# Shaping a minibinder for a hexapeptide repeat protein

The target is a bacterial transferase hexapeptide repeat protein from the Pseudomonas syringae group, or possibly one domain of it.

Target sequence: MKYRLGESRVQTDPQSWVAPNAVLIGNVRLEAGASVWFNVVLRGDNELIHIGENSNVQDGTVMHTDMGSPLSIGKSVTIGHNAMTITA

The site is made of loops, and a 66-residue minibinder lies against them with its second and third helices.

Starting binder: SQAEENLRNPEMLAYLMRGKRPLDQVRRLYAAELRKRPSGRSEAARGYARMIRSGERYLRENGVPV

Modelled complex:
């Protein structure tokens, strides 16, 4: 599910994939081939969460950004396989 | 059935078929991890295995062969 937060919008490339029960809020951008898996929560309330090409966000990962600290993930990265919660 | 109804809906079918691509990507990552650490007990391997199980279950429940 994708939620707008004021003027901030979730932006997902048509070639990305978001699991049906994942929650994307606010300033979130997914590039081509990026995937967001089951029970993931991405909260771009303050700063951008950017998921690069062909990167995957592992089941149950929670990401949240604070003011002044955007989170940018490069290409072909697996996020969360050693952690269940990621904050910037 | 819900699986049959999902497969008759063009938008749902397209979405489900796109879901196979990231599953295949994770399968390759899992295989590479097992070549590196054959026990399968690493955190990376356990993570990939969980993703594969959840992805396969979801697709299967919605009528997509895995």
């Amino acid at each position: 599910m994708k939620y707008r937060l004021g003027e901030s919008r979730v932006q997902t490339d048509p070639q990305s994939w978001v699991a049906p029960n994942a929650v994307l809020i606010g300033n979130v951008r997914l590039e081509a081939g990026a995937s967001v898996w089951f029970n993931v929560v991405l909260r771009g309330d303050n700063e951008l969460i950017h998921i690069g090409e062909n990167s995957n966000v592992q089941d149950g990962t929670v990401m949240h950004t604070d003011m002044g600290s955007p989170l940018s993930i490069g290409k072909s990265v697996t996020i969360g396989h050693n952690a269940m919660t990621i904050t910037a | 059935s819900q699986a049959e109804e999902n497969l008759r809906n063009p938008e749902m079918l397209a979405y489900l078929m796109r879901g196979k691509r990231p599953l295949d990507q994770v399968r390759r990552l899992y295989a590479a991890e097992l070549r590196k650490r054959p026990s399968g007990r690493s955190e990376a391997a356990r993570g990939y295995a969980r993703m594969i199980r959840s992805g396969e279950r979801y697709l299967r429940e919605n009528g997509v062969p895995v």

Binder helix 2 covers the target's W17 and W37. Helix 3 shares W37 and reaches the target's P20, F38, N56, Q58, D59, T78 and H81. All structures and binding effects here are computed, not measured. Each design is compared with the reference, the best binder so far. Residues belong to the binder unless assigned to the target.

## The two contact helices

Problem: If R21→H and M51→V were adopted, would they be worth keeping?

Solution: No, predicted binding declines sharply. In the reference, R21 on helix 2 hydrogen-bonds to target Q15, while M51 on helix 3 lies against target W37, N56 and Q58. The variant cannot be placed reliably, but both replacements may be too short to reach those partners.

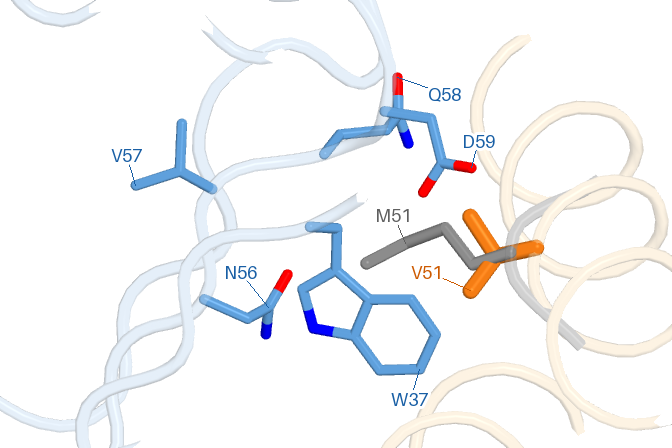
M51→V, overlaid on the reference pose near target W37, N56 and Q58, with the old side chain gray, the new one orange and target residues blue. The close-ups each come from a single predicted structure, whose polar contacts are dashed; the description keeps to bonds found in a majority of the models.

Problem: Is the variant with L23→M and R50→E a weaker or stronger partner?

Solution: Much weaker, the prediction suggests, and no dependable binding arrangement emerges. L23 only grazes target W37 and R50 has no lasting contact, so the contacts do not explain the loss.

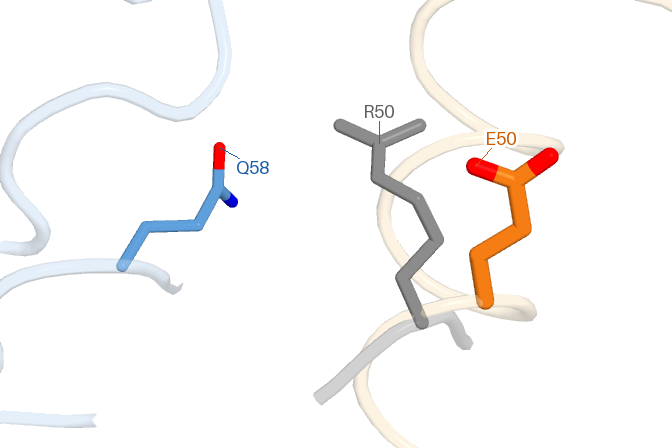
R50→E, overlaid on the reference pose near target Q58.

Problem: Do M51→L and Y58→Q reduce affinity?

Solution: Yes, computed affinity falls steeply. Both changes affect helix 3 packing: M51 against target W37, N56 and Q58, and Y58 against target P20 and F38. The new contacts are uncertain, but branched leucine may fit less well than flexible methionine, and glutamine offers no aromatic surface.

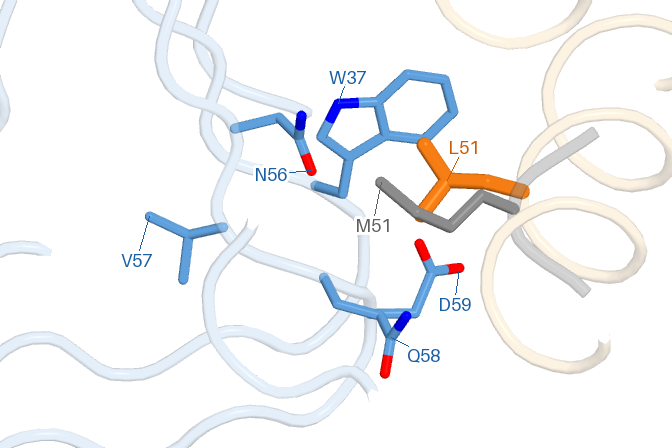
M51→L, overlaid on the reference pose near target W37, N56 and Q58.

Problem: Are G19→V and G47→T expected to increase affinity?

Solution: No; a large decrease is expected. G19 brushes target W17, and G47 brushes target Q58. The variant finds no convincing placement, perhaps because side chains that branch near the backbone crowd these spots or suit the helices poorly.

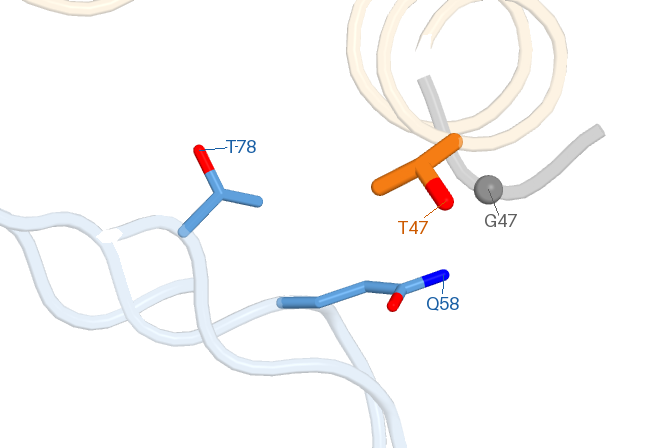
G47→T near target Q58 and T78.

## Around target W17

Problem: How does the variant with Y15→Q and G19→A bind compared with the reference?

Solution: It is predicted to bind more tightly, and becomes the reference. Glutamine keeps tyrosine's hydrogen bond to the backbone of target V18. The new A19 rests against target W17, as Y58 now does too. A methyl group plausibly fills a small gap beside the ring while steadying the helix, though either change could contribute.

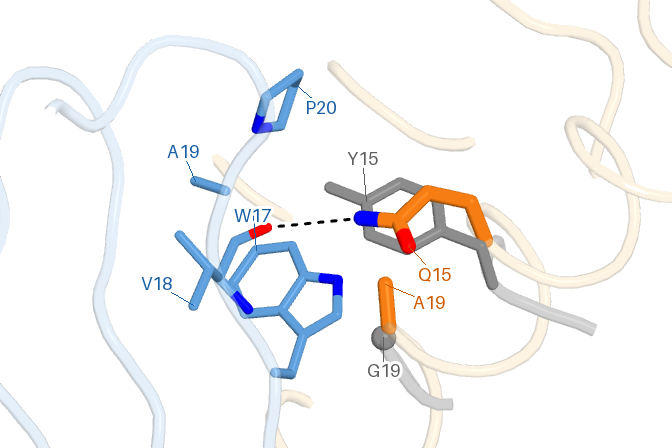
Y15→Q and G19→A near target W17, V18 and P20.

Problem: Would R18→I and E43→G be worth adopting?

Solution: No, modelled binding declines. Isoleucine presses on target W17, which arginine only skims, and position 43 stays marginal at target H81. Elsewhere, binder Q15 loses its bond to target V18, and L23 loses its packing against target W37. These shifts may not be the cause, since glycine could also loosen helix 3.

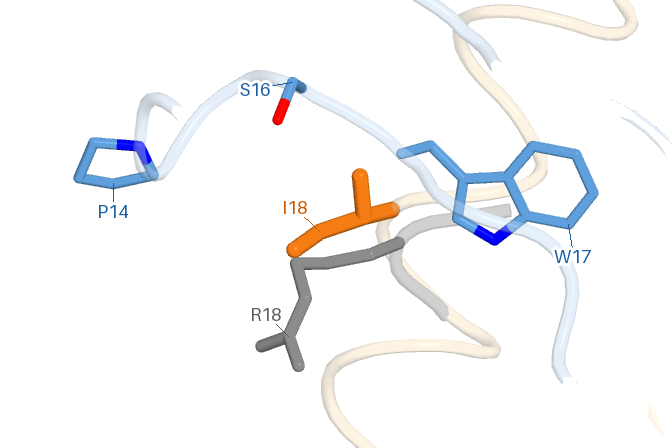
R18→I near target P14, S16 and W17.

## Target W37, N54 and the helix 3 face

Problem: Do Q25→L and V26→L make a weaker or stronger partner?

Solution: A far weaker one, by prediction. L25 touches target N54 but cannot make glutamine's hydrogen bond to its backbone. L26 still meets target W37, while M51 loses contact with target N56. The missing donor may matter, as may the extra bulk at 26.

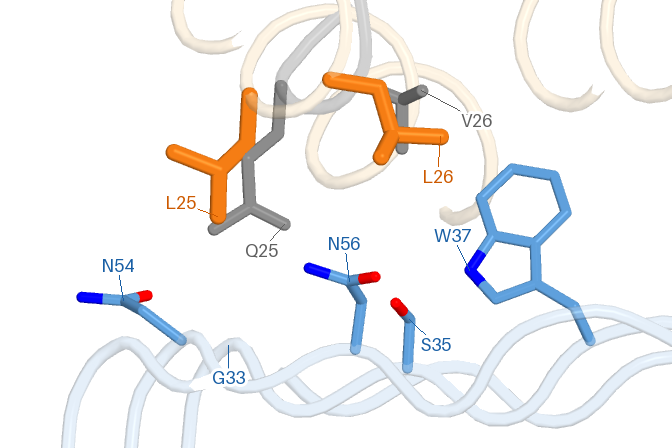
Q25→L and V26→L near target W37, N54 and N56.

Problem: Do Y48→F and G55→A reduce affinity?

Solution: Yes, predicted affinity decreases. F48 sits on target T78 as tyrosine does. A55 turns a faint touch on target W37 into packing, but Y58 comes away from target W17. The added methyl may displace helix 3, although a role for the lost hydroxyl cannot be excluded.

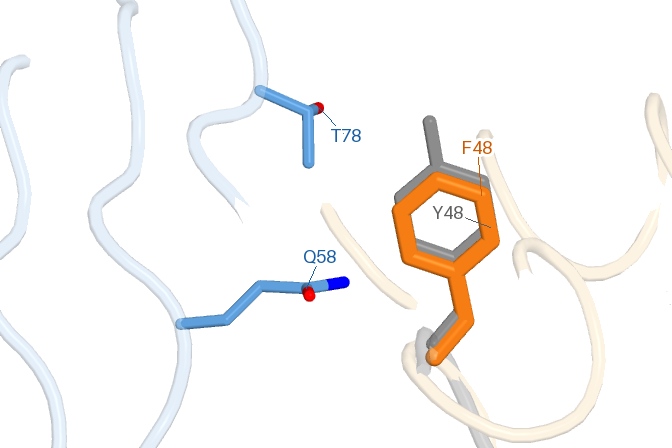
Y48→F near target Q58 and T78.

Problem: Are P22→A and Q25→R expected to increase affinity?

Solution: Yes, an increase is expected, and both join the reference. A22 keeps proline's contact with target W17 but gives up target S35. Where glutamine bonds to the backbone of target N54, arginine lies along that residue and hydrogen-bonds to both it and the backbone of target G33. R18 also settles against target Q15 and W17, bonding to the backbone of target S16. Arginine's reach and multiple donors probably suit these loops, and removing proline may relax helix 2.

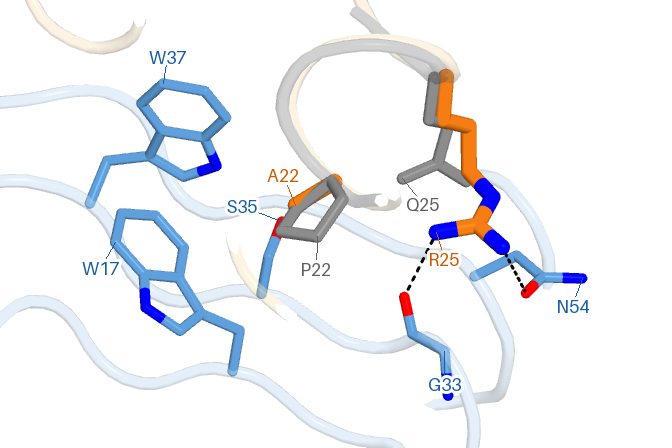
P22→A and Q25→R near target W17, G33, S35 and N54.

Problem: How does the variant with A22→M and L23→M compare with the reference?

Solution: It is modelled as binding far more weakly. M22 extends beyond target W17 to G33 and S35, while M23 retains little of leucine's contact with target W37. A long side chain at 22 may prop the helix away even as it touches more residues.

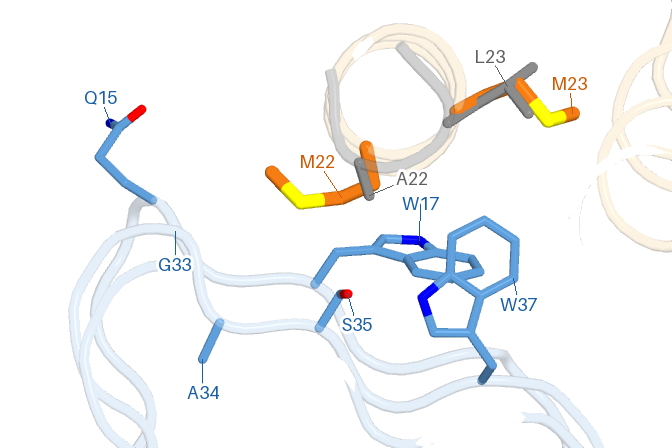
A22→M and L23→M near target W17, G33, S35 and W37.

## Helix 2 and the target's N-terminal loops

Problem: If R21→K and R25→K were adopted, would they help?

Solution: Not especially; predicted binding barely changes, and the reference stays. K21 loses the hydrogen bond to target Q15. K25 gives up packing on target N54 but preserves the bonds to target G33 and N54, suggesting that either long, positively charged donor serves here.

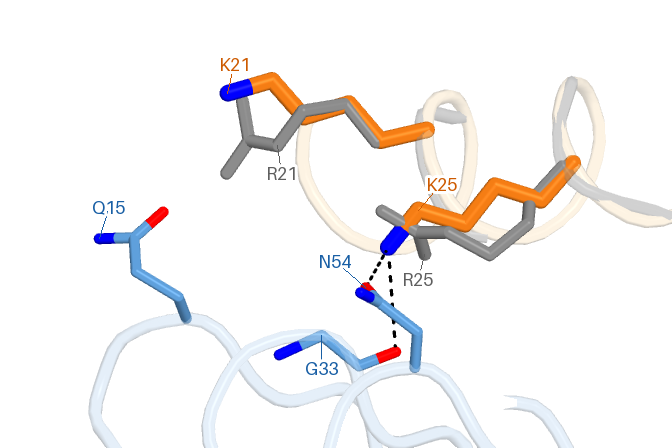
R21→K and R25→K near target Q15, G33 and N54.

Problem: Is the binder with Q15→I and A19→L a weaker or stronger partner?

Solution: Much weaker, it appears from the calculation. Binder Q15 by now only skirts target W17, V18 and P20, whereas I15 bonds to W17 through its own backbone. L19 reaches past target W17 to W37. However, Y58 leaves target W17, and R25 trades its bond to target G33 for simple contact. Leucine may be too large for the space alanine fills.

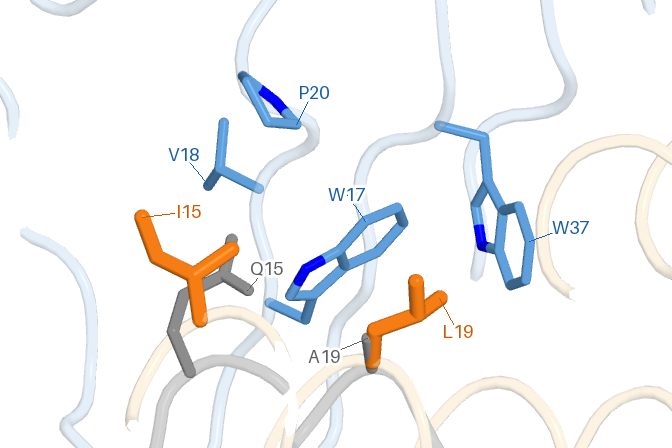
Q15→I and A19→L near target W17, V18 and W37.

Problem: Do M12→L and Q15→E reduce the binder's affinity?

Solution: No, computed affinity seems steady, and neither is carried forward. Position 12 has no stable target contact either way. E15 adds packing and a hydrogen bond with target W17, contacts that bring no evident benefit.

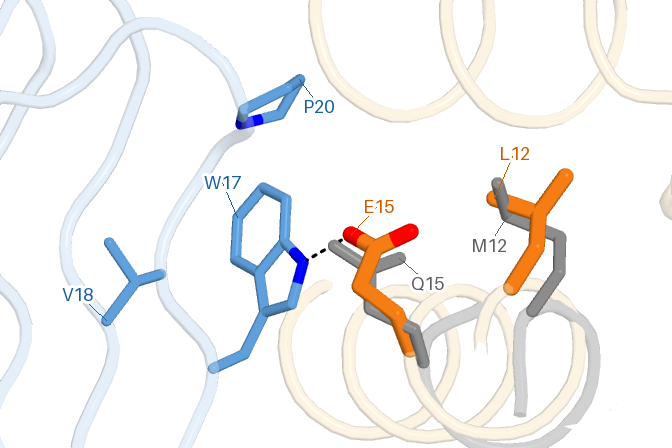
M12→L and Q15→E near target W17, V18 and P20.

## The aromatic patch and its polar rim

Problem: Are V26→E and S54→L expected to increase affinity?

Solution: No; a steep decrease is expected. E26 stays on target W37 and bonds to target Q58. L54 touches target F38 and D59 but loses serine's hydrogen bond to D59. R50 gains a salt bridge to that aspartate and A22 reaches target W37, yet L23, R25 and M51 each lose an interaction. Burying carboxylates against tryptophan and leucine may cost more than the new contacts repay.

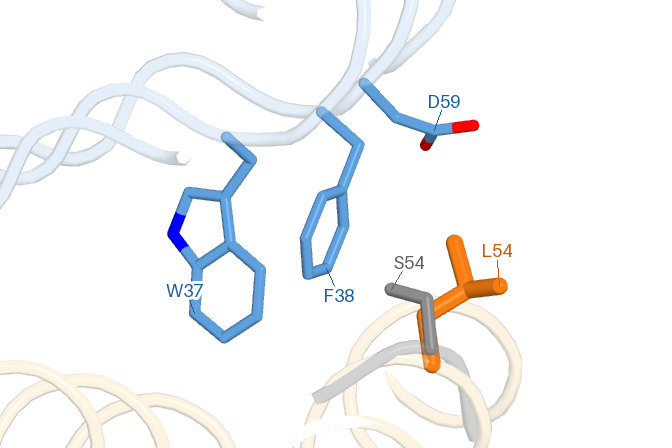
S54→L near target W37, F38 and D59.

Problem: How does the variant with R18→E and L23→S bind compared with the reference?

Solution: It is predicted to bind about as well, so the reference stands. E18 keeps contact with target Q15 but loses target S16 and W17. S23 scarcely reaches target W37, and R21 loses its bond to target Q15. These interactions therefore look dispensable.

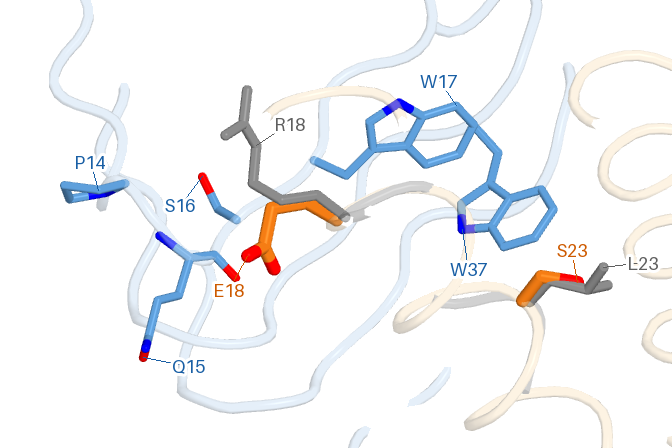
R18→E and L23→S near target Q15, S16, W17 and W37.

Problem: Would R25→T and M51→Y be worth keeping?

Solution: No, modelled binding declines greatly. T25 loses all of arginine's contacts with target G33 and N54. Y51 retains target Q58 but loses W37 and N56, although A22 now meets that tryptophan. Threonine is probably too short, and tyrosine may be too rigid to follow methionine's path.

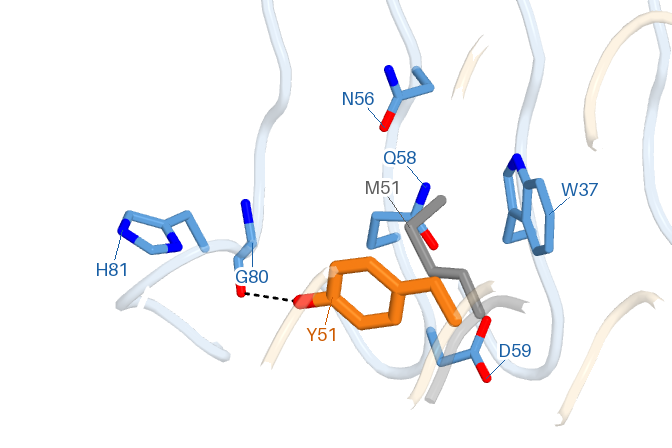
M51→Y near target W37, N56 and Q58.

Problem: Do Y48→L and M51→G make a weaker or stronger partner?

Solution: A far weaker one is predicted. Y48 covers target T78 and H81, whereas L48 merely grazes target Q58 and T78. Glycine removes methionine's packing across target W37, N56 and Q58. R50 gains contact with target H81, apparently too little to replace the lost surface.

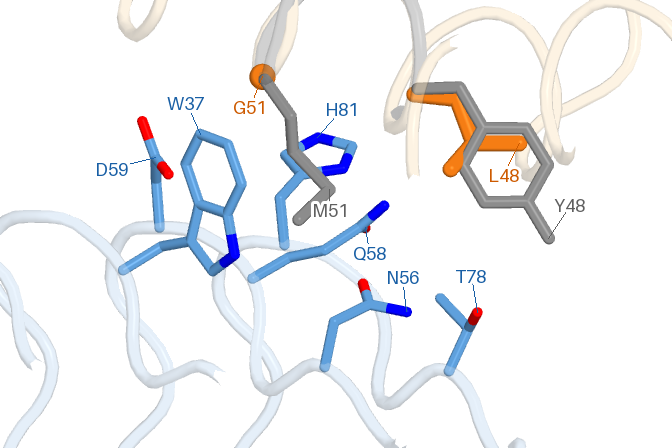
Y48→L and M51→G near target W37, Q58, T78 and H81.

## The whole interface

The best design carries Y15→Q, G19→A, P22→A and Q25→R. It is predicted to bind far better than the starting binder, with a confidently modelled interface.

Final binder: SQAEENLRNPEMLAQLMRAKRALDRVRRLYAAELRKRPSGRSEAARGYARMIRSGERYLRENGVPV

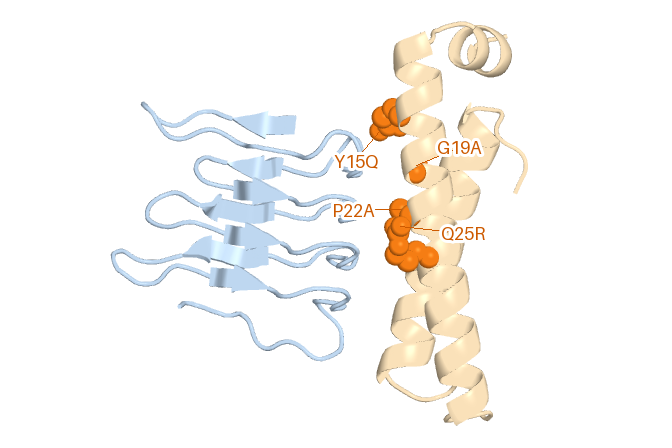
The final complex, with the target pale blue, the binder pale orange and side chains that differ from the start as orange spheres.

Because the changes come in pairs, preferences at single positions are inferences. On helix 2, the predictions favor small alanines at 19 and 22 against target W17, valine at 26 against target W37, and arginine or lysine at 25 to hydrogen-bond with target G33 and N54. Position 15 accepts glutamine or glutamate, and positions 12, 18, 21 and 23 tolerate some substitution.

On helix 3, they favor keeping flexible M51 across target W37, N56 and Q58, small polar S54 beside target D59, and aromatic Y48 and Y58 on either side. They disfavor designs that add bulk at 19, 22, 47 or 55, put leucine or a negative charge at 26, replace M51, or remove the hydrogen bonds at 25 and 54, even when new contacts form in exchange.